The starting design is a 63-residue minibinder that rests its second and third helices, and the loop between them, against a type II haloacid dehalogenase from Bacteroidota. The target sequence may represent one domain of the protein.

Target: MEAFSKPELLIFDVNETLLDMSNVKEEINTVLQNEYAFNIWFPQLLNYAMVDTITNRYHHFGEIAEATLKMTAYSLNKKINQEELSSILKTMACLTPHPEVEEAVKKLKEAGFTLVALTNGALKVAKQQMEFAGLECYFDKVFSVEEVKAFKPSYKAYNYVLDTMKVKAKNAMLVAAHGWDIAGAKSAGLQTAFIARKGKSTYPLADDPEIKVNDLTGFADFIIN

Starting design: SSDEAFAEFLERFNELAERLAAGADPRVVRKAVQALLQRYLPQMTFDHLEEFLAIFKEVFRRR

Here is the predicted structure of the unmutated complex.
């Protein structure tokens, strides 16, 4: 683990980091009749979010998700109809947290950290996700990249949070299960904690995170003590 | 029909919400609601889902 200074602000990624994506993965793999369809699609979703950011042509994350599901279906020689797309998007809106998440974020709030969320998802959807998961009450604010129309890992997304919360990057820590988010936040000057959810890894060519743990229980135990 | 499925879902949800009002642990009730929604979600429209999430928010608001 890298050395760190104790941050005052914890910025949480939402999808996969806090919220379990298993039901979306299972549904996409079933619909497209391929056990790897989700693993093909989700990177494409992120890729085209980055395309939209670089070309300054923002679309809501759900719109990109729908478009890239069609692209993934095509690449697998499958079709996906509107009813199936709608069902997947509904599932994404109703995710549950990983089992340890609520207790961990409760402990972090009780320890005096300021907790915020930062998601590529549209703000309305993100607030609904956090409320449905029972997590909203532990967070001081839910941020969406929609407010700056630039997806993570653009520095604009992280700086918007820092500017709004009036916290310097060195006093904030991005907590995420995605190597691209860790790399982006690190590049923007934030401290980072990587949550090694199943199958996730850091980006080997980026600087190491200050903290690397297997779940939010481990993160809370580390940073509180 | 989707309307019939949604009405059935809301009946089941209201039974769970009554347990919350009677003092059941909100975390336990929330998990039960989440599981219930998973069973009905394929039969619901986006409008049904939006309507339910507004109700859900109000029922759990005082957590």

All structures and outcomes here are computed, and none has been tested by experiment.

At the center of the interface, binder residues Leu37, Leu49, Leu53 and Phe56 cover a nonpolar patch formed by the target's Cys94 and Phe132. Binder Gln34 also lies against Phe132 and hydrogen bonds to its backbone. Near the binder's loop, Leu41, Phe46 and Leu49 surround the target's Lys90, which hydrogen bonds to the backbone of Leu41 and Met44. Salt bridges line the rim, joining binder Arg27 to target Glu102 and Glu103, binder Glu50 to target Lys124, and binder Lys57 to target Glu131. Each round edits the working design, the best so far, and is judged against it.

Round 1 combines P42R and F56Y, and the result is a better predicted binder. Pro42, late in the binder's second helix, only grazes the target's Lys90, whereas arginine forms a salt bridge with target Glu27. In the third helix, Tyr56 preserves the ring contact with target Phe132 and adds a hydrogen bond to its backbone. Either new polar contact could account for the gain, and both edits enter the working design.

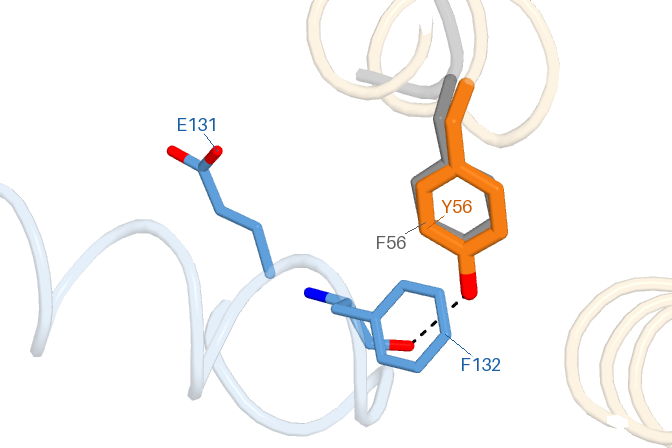
F56Y beside target Glu131 and Phe132, with the old side chain in gray, the new one in orange and target residues in blue. Throughout, dashed lines are the polar contacts of just the one model drawn; the discussion ignores those that don't recur across predictions.

In round 2, L41Q is computed to be strongly unfavorable. Leu41, in the second helix, lies against the target's Lys90 and Thr91. Glutamine hydrogen bonds to Thr91 but gives up that packing and the backbone hydrogen bond to Lys90. The new bond is probably a weak substitute for this hold on Lys90, and leucine stays.

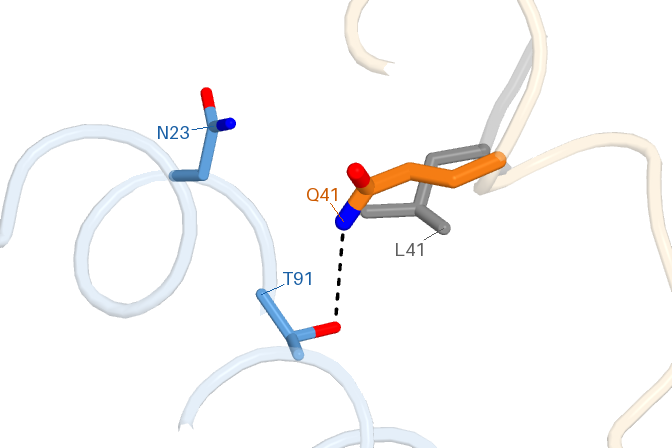
L41Q with target Asn23 and Thr91, the old binder superimposed on the new pose.

Round 3 introduces Q34D, giving a much poorer predicted binder. Aspartate still touches the target's Thr96 and finds a hydrogen bond to Asn23, but it loses both of glutamine's contacts with Phe132. Binder Arg30 picks up a bond to the Phe132 backbone, yet the edit is not kept. A short, charged side chain may be ill suited to the edge of the nonpolar patch.

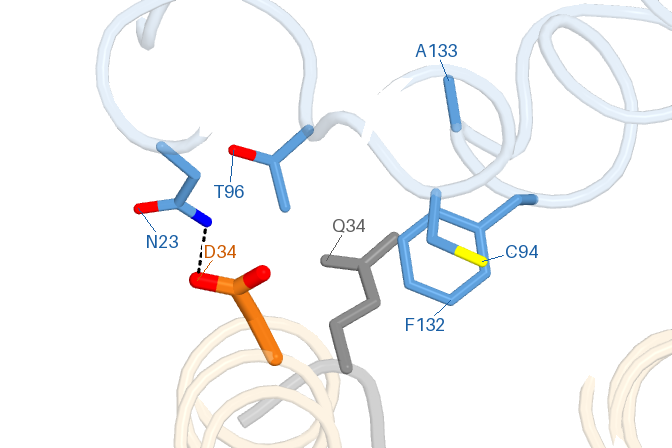
Q34D among target Asn23, Cys94, Thr96, Phe132 and Ala133.

L49P, in round 4, is computed to be highly unfavorable and is discarded. Leu49 sits against the target's Lys90 and Cys94, and with proline there the complex cannot be modelled reliably. Proline lacks a backbone NH and may distort the third helix, besides removing leucine's nonpolar bulk.

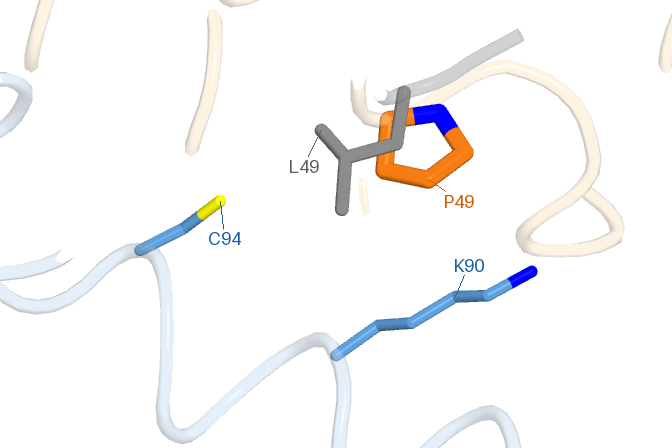
L49P near target Lys90 and Cys94.

With R30Y in round 5, the design becomes a far poorer predicted binder. Arg30, in the second helix, contacts the target's Gly134, while tyrosine lies against Thr96 and hydrogen bonds to the Phe132 backbone. Elsewhere, binder Arg27, Gln34 and Gln38 lose their polar links to target Glu103, Phe132 and Asn23, respectively. The rigid ring may shift the helix, and arginine is retained.

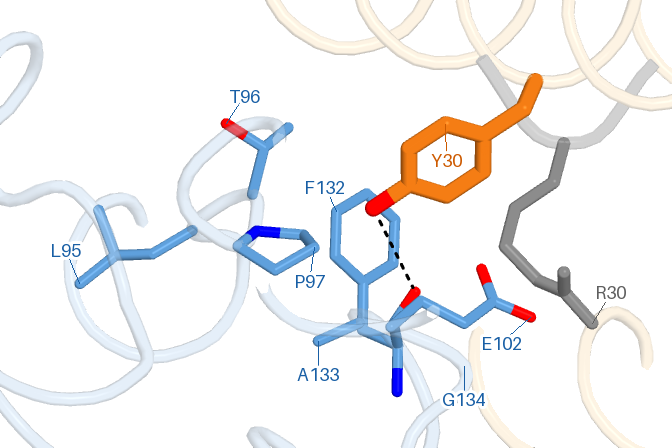
R30Y with target Leu95, Thr96, Pro97, Glu102 and Phe132 through Gly134.

Round 6 pairs M44A with the reversion Y56F, a combination computed to be strongly unfavorable. In the binder's loop, Ala44 keeps the backbone bond to target Lys90, although nearby Phe46 loses contact with target Leu89. Phe56 still touches target Phe132 but has no hydroxyl to bond to its backbone. The cost could come from that bond, from a less well supported loop, or from both, and neither edit is adopted.

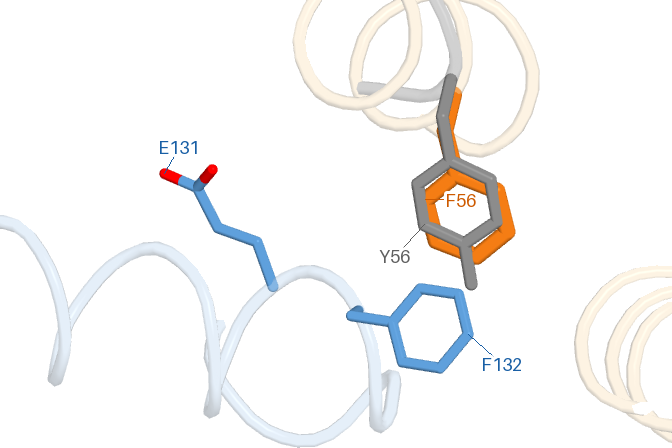
Y56F beside target Glu131 and Phe132.

In round 7, R27Q and L53F together leave predicted binding about unchanged. Binder Gln27 trades arginine's salt bridges for hydrogen bonds to target Glu102 and the Ala133 backbone, touches Pro97, and removes a positive charge near Lys106. Leu53 contacts only target Phe132 in the working design, while Phe53 also reaches Ala93, Cys94 and Gln128. Losses elsewhere, including binder Leu49's contact with Cys94, may offset these gains. The working design stands.

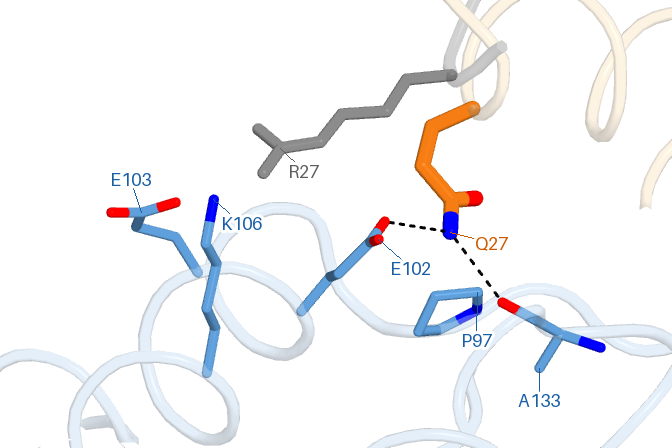
R27Q among target Pro97, Glu102, Glu103, Lys106 and Ala133.

The round 8 pair, R30Q and Q38E, yields a poorer predicted binder and is set aside. Gln30 hydrogen bonds to the backbone of target Phe132 and Ala133, and Glu38 keeps glutamine's bond to target Asn23. However, binder Gln34 loses its Phe132 bond and Arg27 its bridge to Glu103. Both edits also make the binder more negative near acidic target residues, which may contribute.

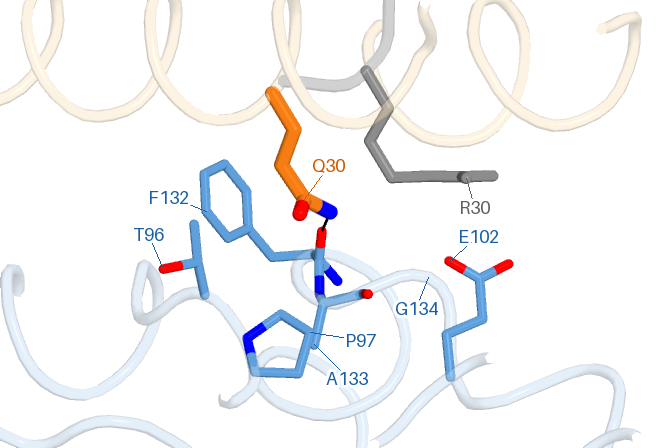
R30Q with target Thr96, Pro97, Glu102 and Phe132 through Gly134.

Round 9 tests Q34F, which is computed to be unfavorable. The ring maintains contact with the target's Thr96 and Phe132 and extends to Pro97, but it cannot hydrogen bond to the Phe132 backbone. Taken with the aspartate result, this suggests that the site prefers a neutral side chain able both to pack and to donate a hydrogen bond. Gln34 remains.

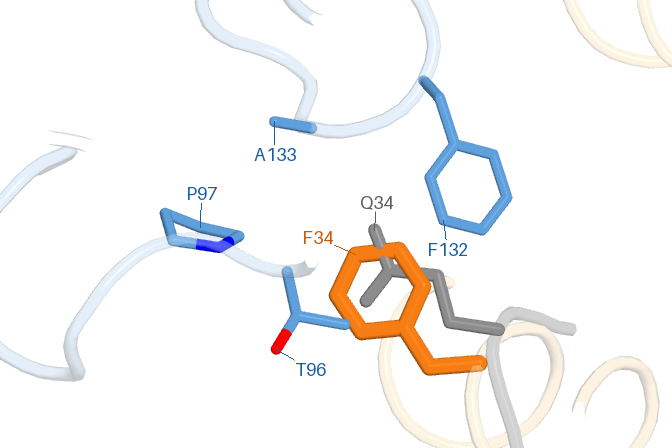
Q34F against target Thr96, Pro97, Phe132 and Ala133.

A much poorer predicted binder comes from L53E in round 10. Glutamate still touches the target's Phe132 and hydrogen bonds to Gln128, but binder Tyr56 loses both its contacts with Phe132, and Gln34 no longer packs there. A carboxylate beside this aromatic ring is probably costly to strip of water and appears to unsettle its neighbors. The edit is dropped.

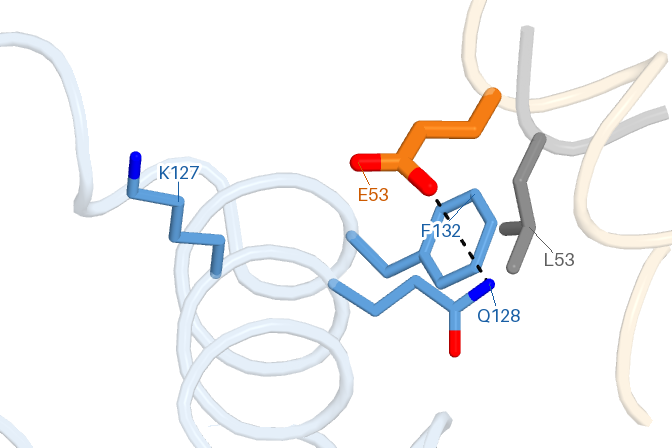
L53E near target Lys127, Gln128 and Phe132.

Round 11 makes L41K and L53K, and the pair is computed to be roughly neutral. Lys41 preserves the packing and backbone bond at target Lys90, adding a salt bridge to Glu27 and hydrogen bonds to Ser87 and Thr91. Lys53 leaves target Phe132 for Gln128. A gain at one position may mask a loss at the other, and neither edit is carried forward.

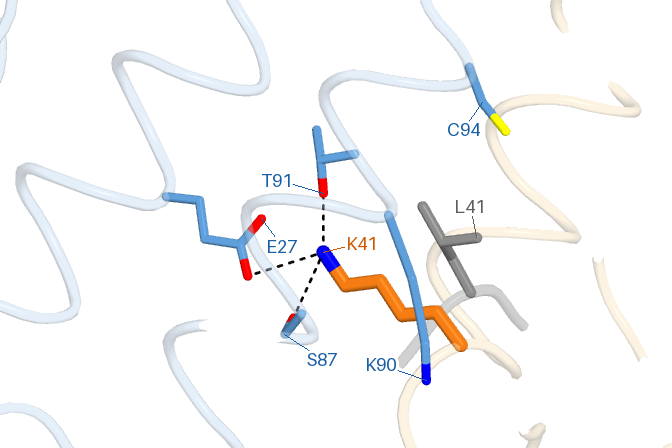
L41K with target Glu27, Ser87, Lys90, Thr91 and Cys94.

Q34I and L49E, made together in round 12, are computed to be very unfavorable and are not kept. No dependable placement of the binder emerges, so the new contacts are unknown. Isoleucine cannot reproduce glutamine's bond to the target's Phe132 backbone, and glutamate puts a charge where leucine covered target Cys94. Either could be responsible.

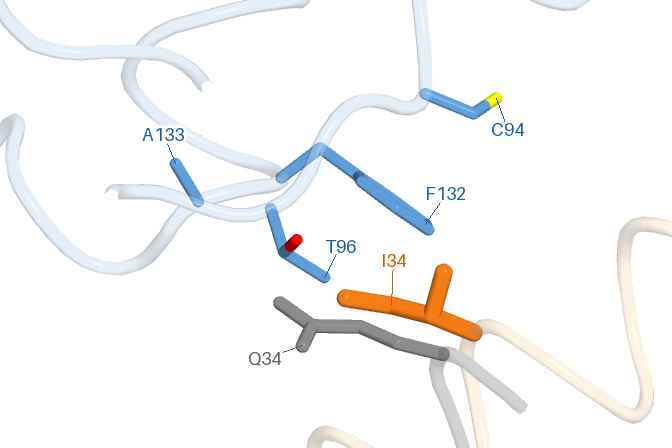
Q34I near target Cys94, Thr96, Phe132 and Ala133.

In round 13, L53R produces a poorer predicted binder. Arginine abandons the target's Phe132, lying instead along Gln128 and hydrogen bonding to the Ala93 backbone. Binder Glu50 also loses its salt bridge to target Lys124. The new contacts apparently do not repay these losses, so leucine is kept.

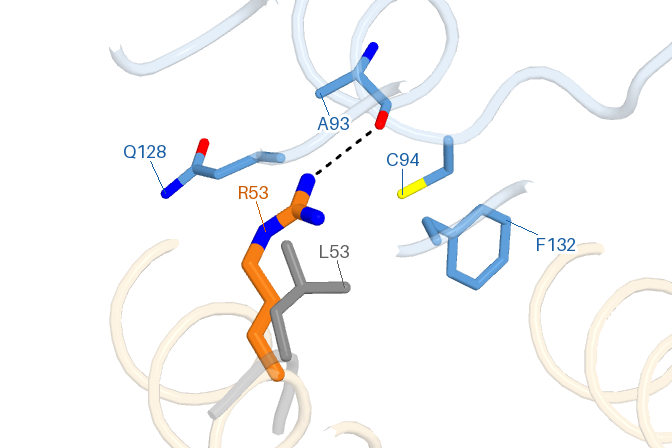
L53R among target Ala93, Cys94, Gln128 and Phe132.

The round 14 edit, L41V, is computed to be unfavorable and is left out. Valine retains the packing and backbone bond at the target's Lys90 but loses Thr91 and gains no other partner. Its branching close to the backbone also tends to suit a helix less well than leucine does.

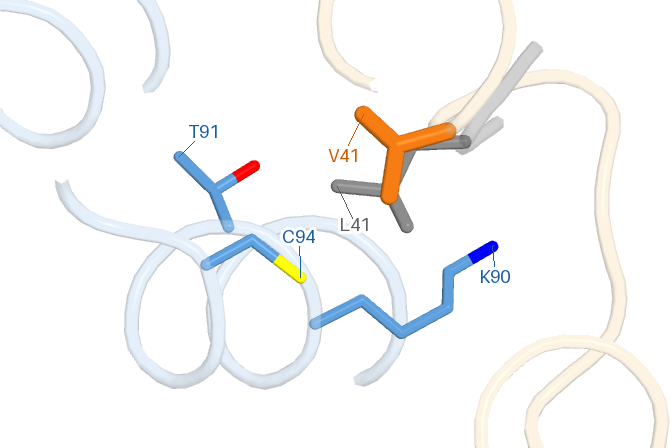
L41V beside target Lys90, Thr91 and Cys94.

Round 15 joins R42D with L49M to give a far poorer predicted binder. Asp42 forfeits the salt bridge to target Glu27 and merely brushes Ser87, while Met49 touches target Lys90 and Cys94 as leucine does. Binder Arg27 and Gln34 each lose a polar contact as well. Charge reversal beside an acidic surface is the likelier cause, though the edits are not separated. Both are discarded.

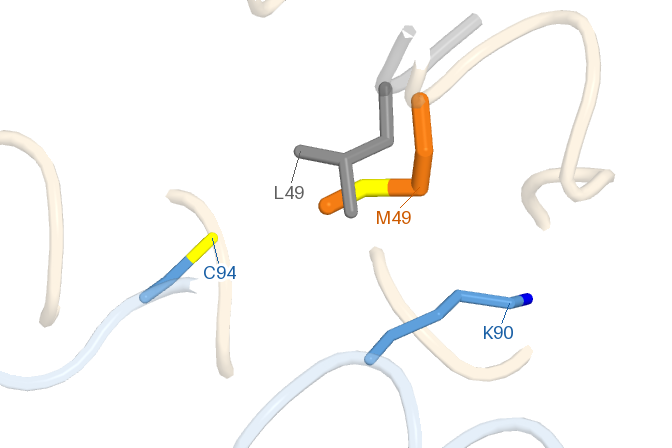
L49M against target Lys90 and Cys94.

L41A, in round 16, is computed to be favorable and joins the working design. Like valine, alanine loses the target's Thr91 and keeps both contacts with Lys90, but it also packs against Ser87. Along the same helix, binder Arg30 moves from target Gly134 onto Thr96 and Phe132 and takes over the backbone bond from Gln34, while Leu37 leaves Phe132. A small side chain that favors helices may let this segment settle more comfortably against the target.

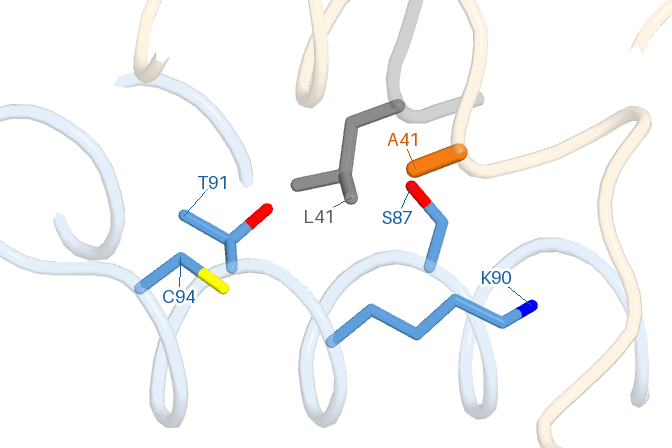
L41A with target Ser87, Lys90, Thr91 and Cys94.

Round 17 applies Q43P and E50D, and the outcome is a poorer predicted binder. Position 43, at the end of the second helix, has no persistent target contact with either residue. Asp50 keeps the salt bridge to target Lys124 and adds a hydrogen bond to Gln128. The contacts do not explain the decline, though both substitutions can weaken helices. Neither is retained.

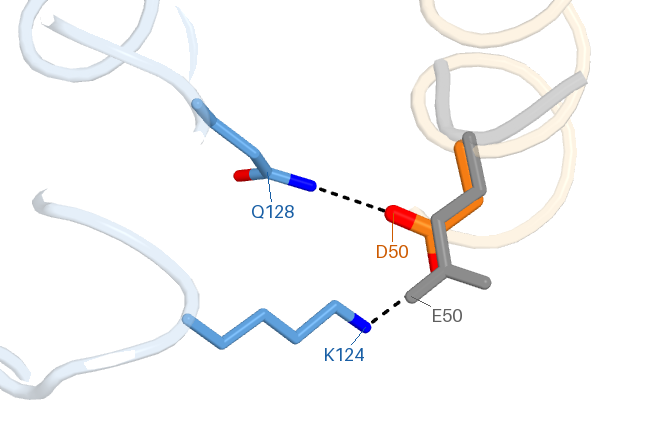
E50D near target Lys124 and Gln128.

The best design overall is that of round 16, carrying L41A, P42R and F56Y. It is a much better predicted binder than the starting design, and its interface is modelled with confidence.

Final design: SSDEAFAEFLERFNELAERLAAGADPRVVRKAVQALLQRYARQMTFDHLEEFLAIYKEVFRRR

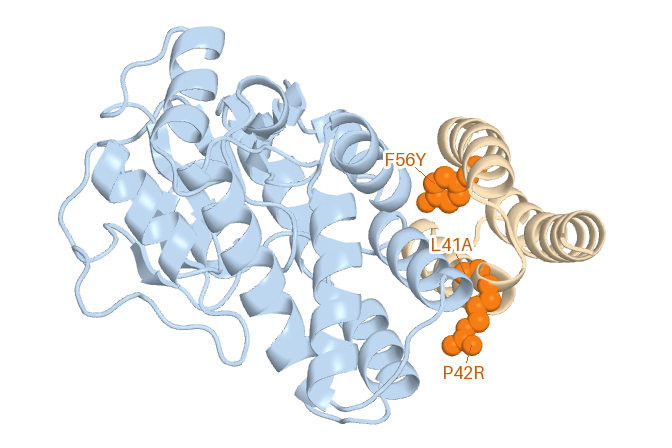
The whole final complex, with the target in pale blue, the binder in pale orange and the side chains that differ from the start as orange spheres.

The predictions favor a binder that holds this target at Phe132 and at Lys90 and Cys94. Around Phe132, they favor binder Arg30 and Tyr56, which each pack and hydrogen bond to the backbone, together with a neutral, polar Gln34. Tyrosine at binder position 30, aspartate or phenylalanine at 34, and glutamate or arginine at 53 all fare worse on their own. Position 53 appears best left nonpolar, although lysine is tolerated alongside L41K.

Around the target's Lys90 and Cys94, the favored design has nonpolar Leu37, Phe46 and Leu49, with backbone hydrogen bonds to Lys90 from positions 41 and 44. Alanine is preferred at 41 over leucine, valine and glutamine, and proline is to be avoided at 49. At the rim, the predictions favor complementary charge: binder Arg42 meets an acidic partner, target Glu84 in the final model, while binder Arg27, Glu50 and Lys57 pair with target Glu102, Lys124 and Glu131. An added hydrogen bond seldom improves predicted binding when it comes at the expense of existing contacts at Phe132 or Lys90.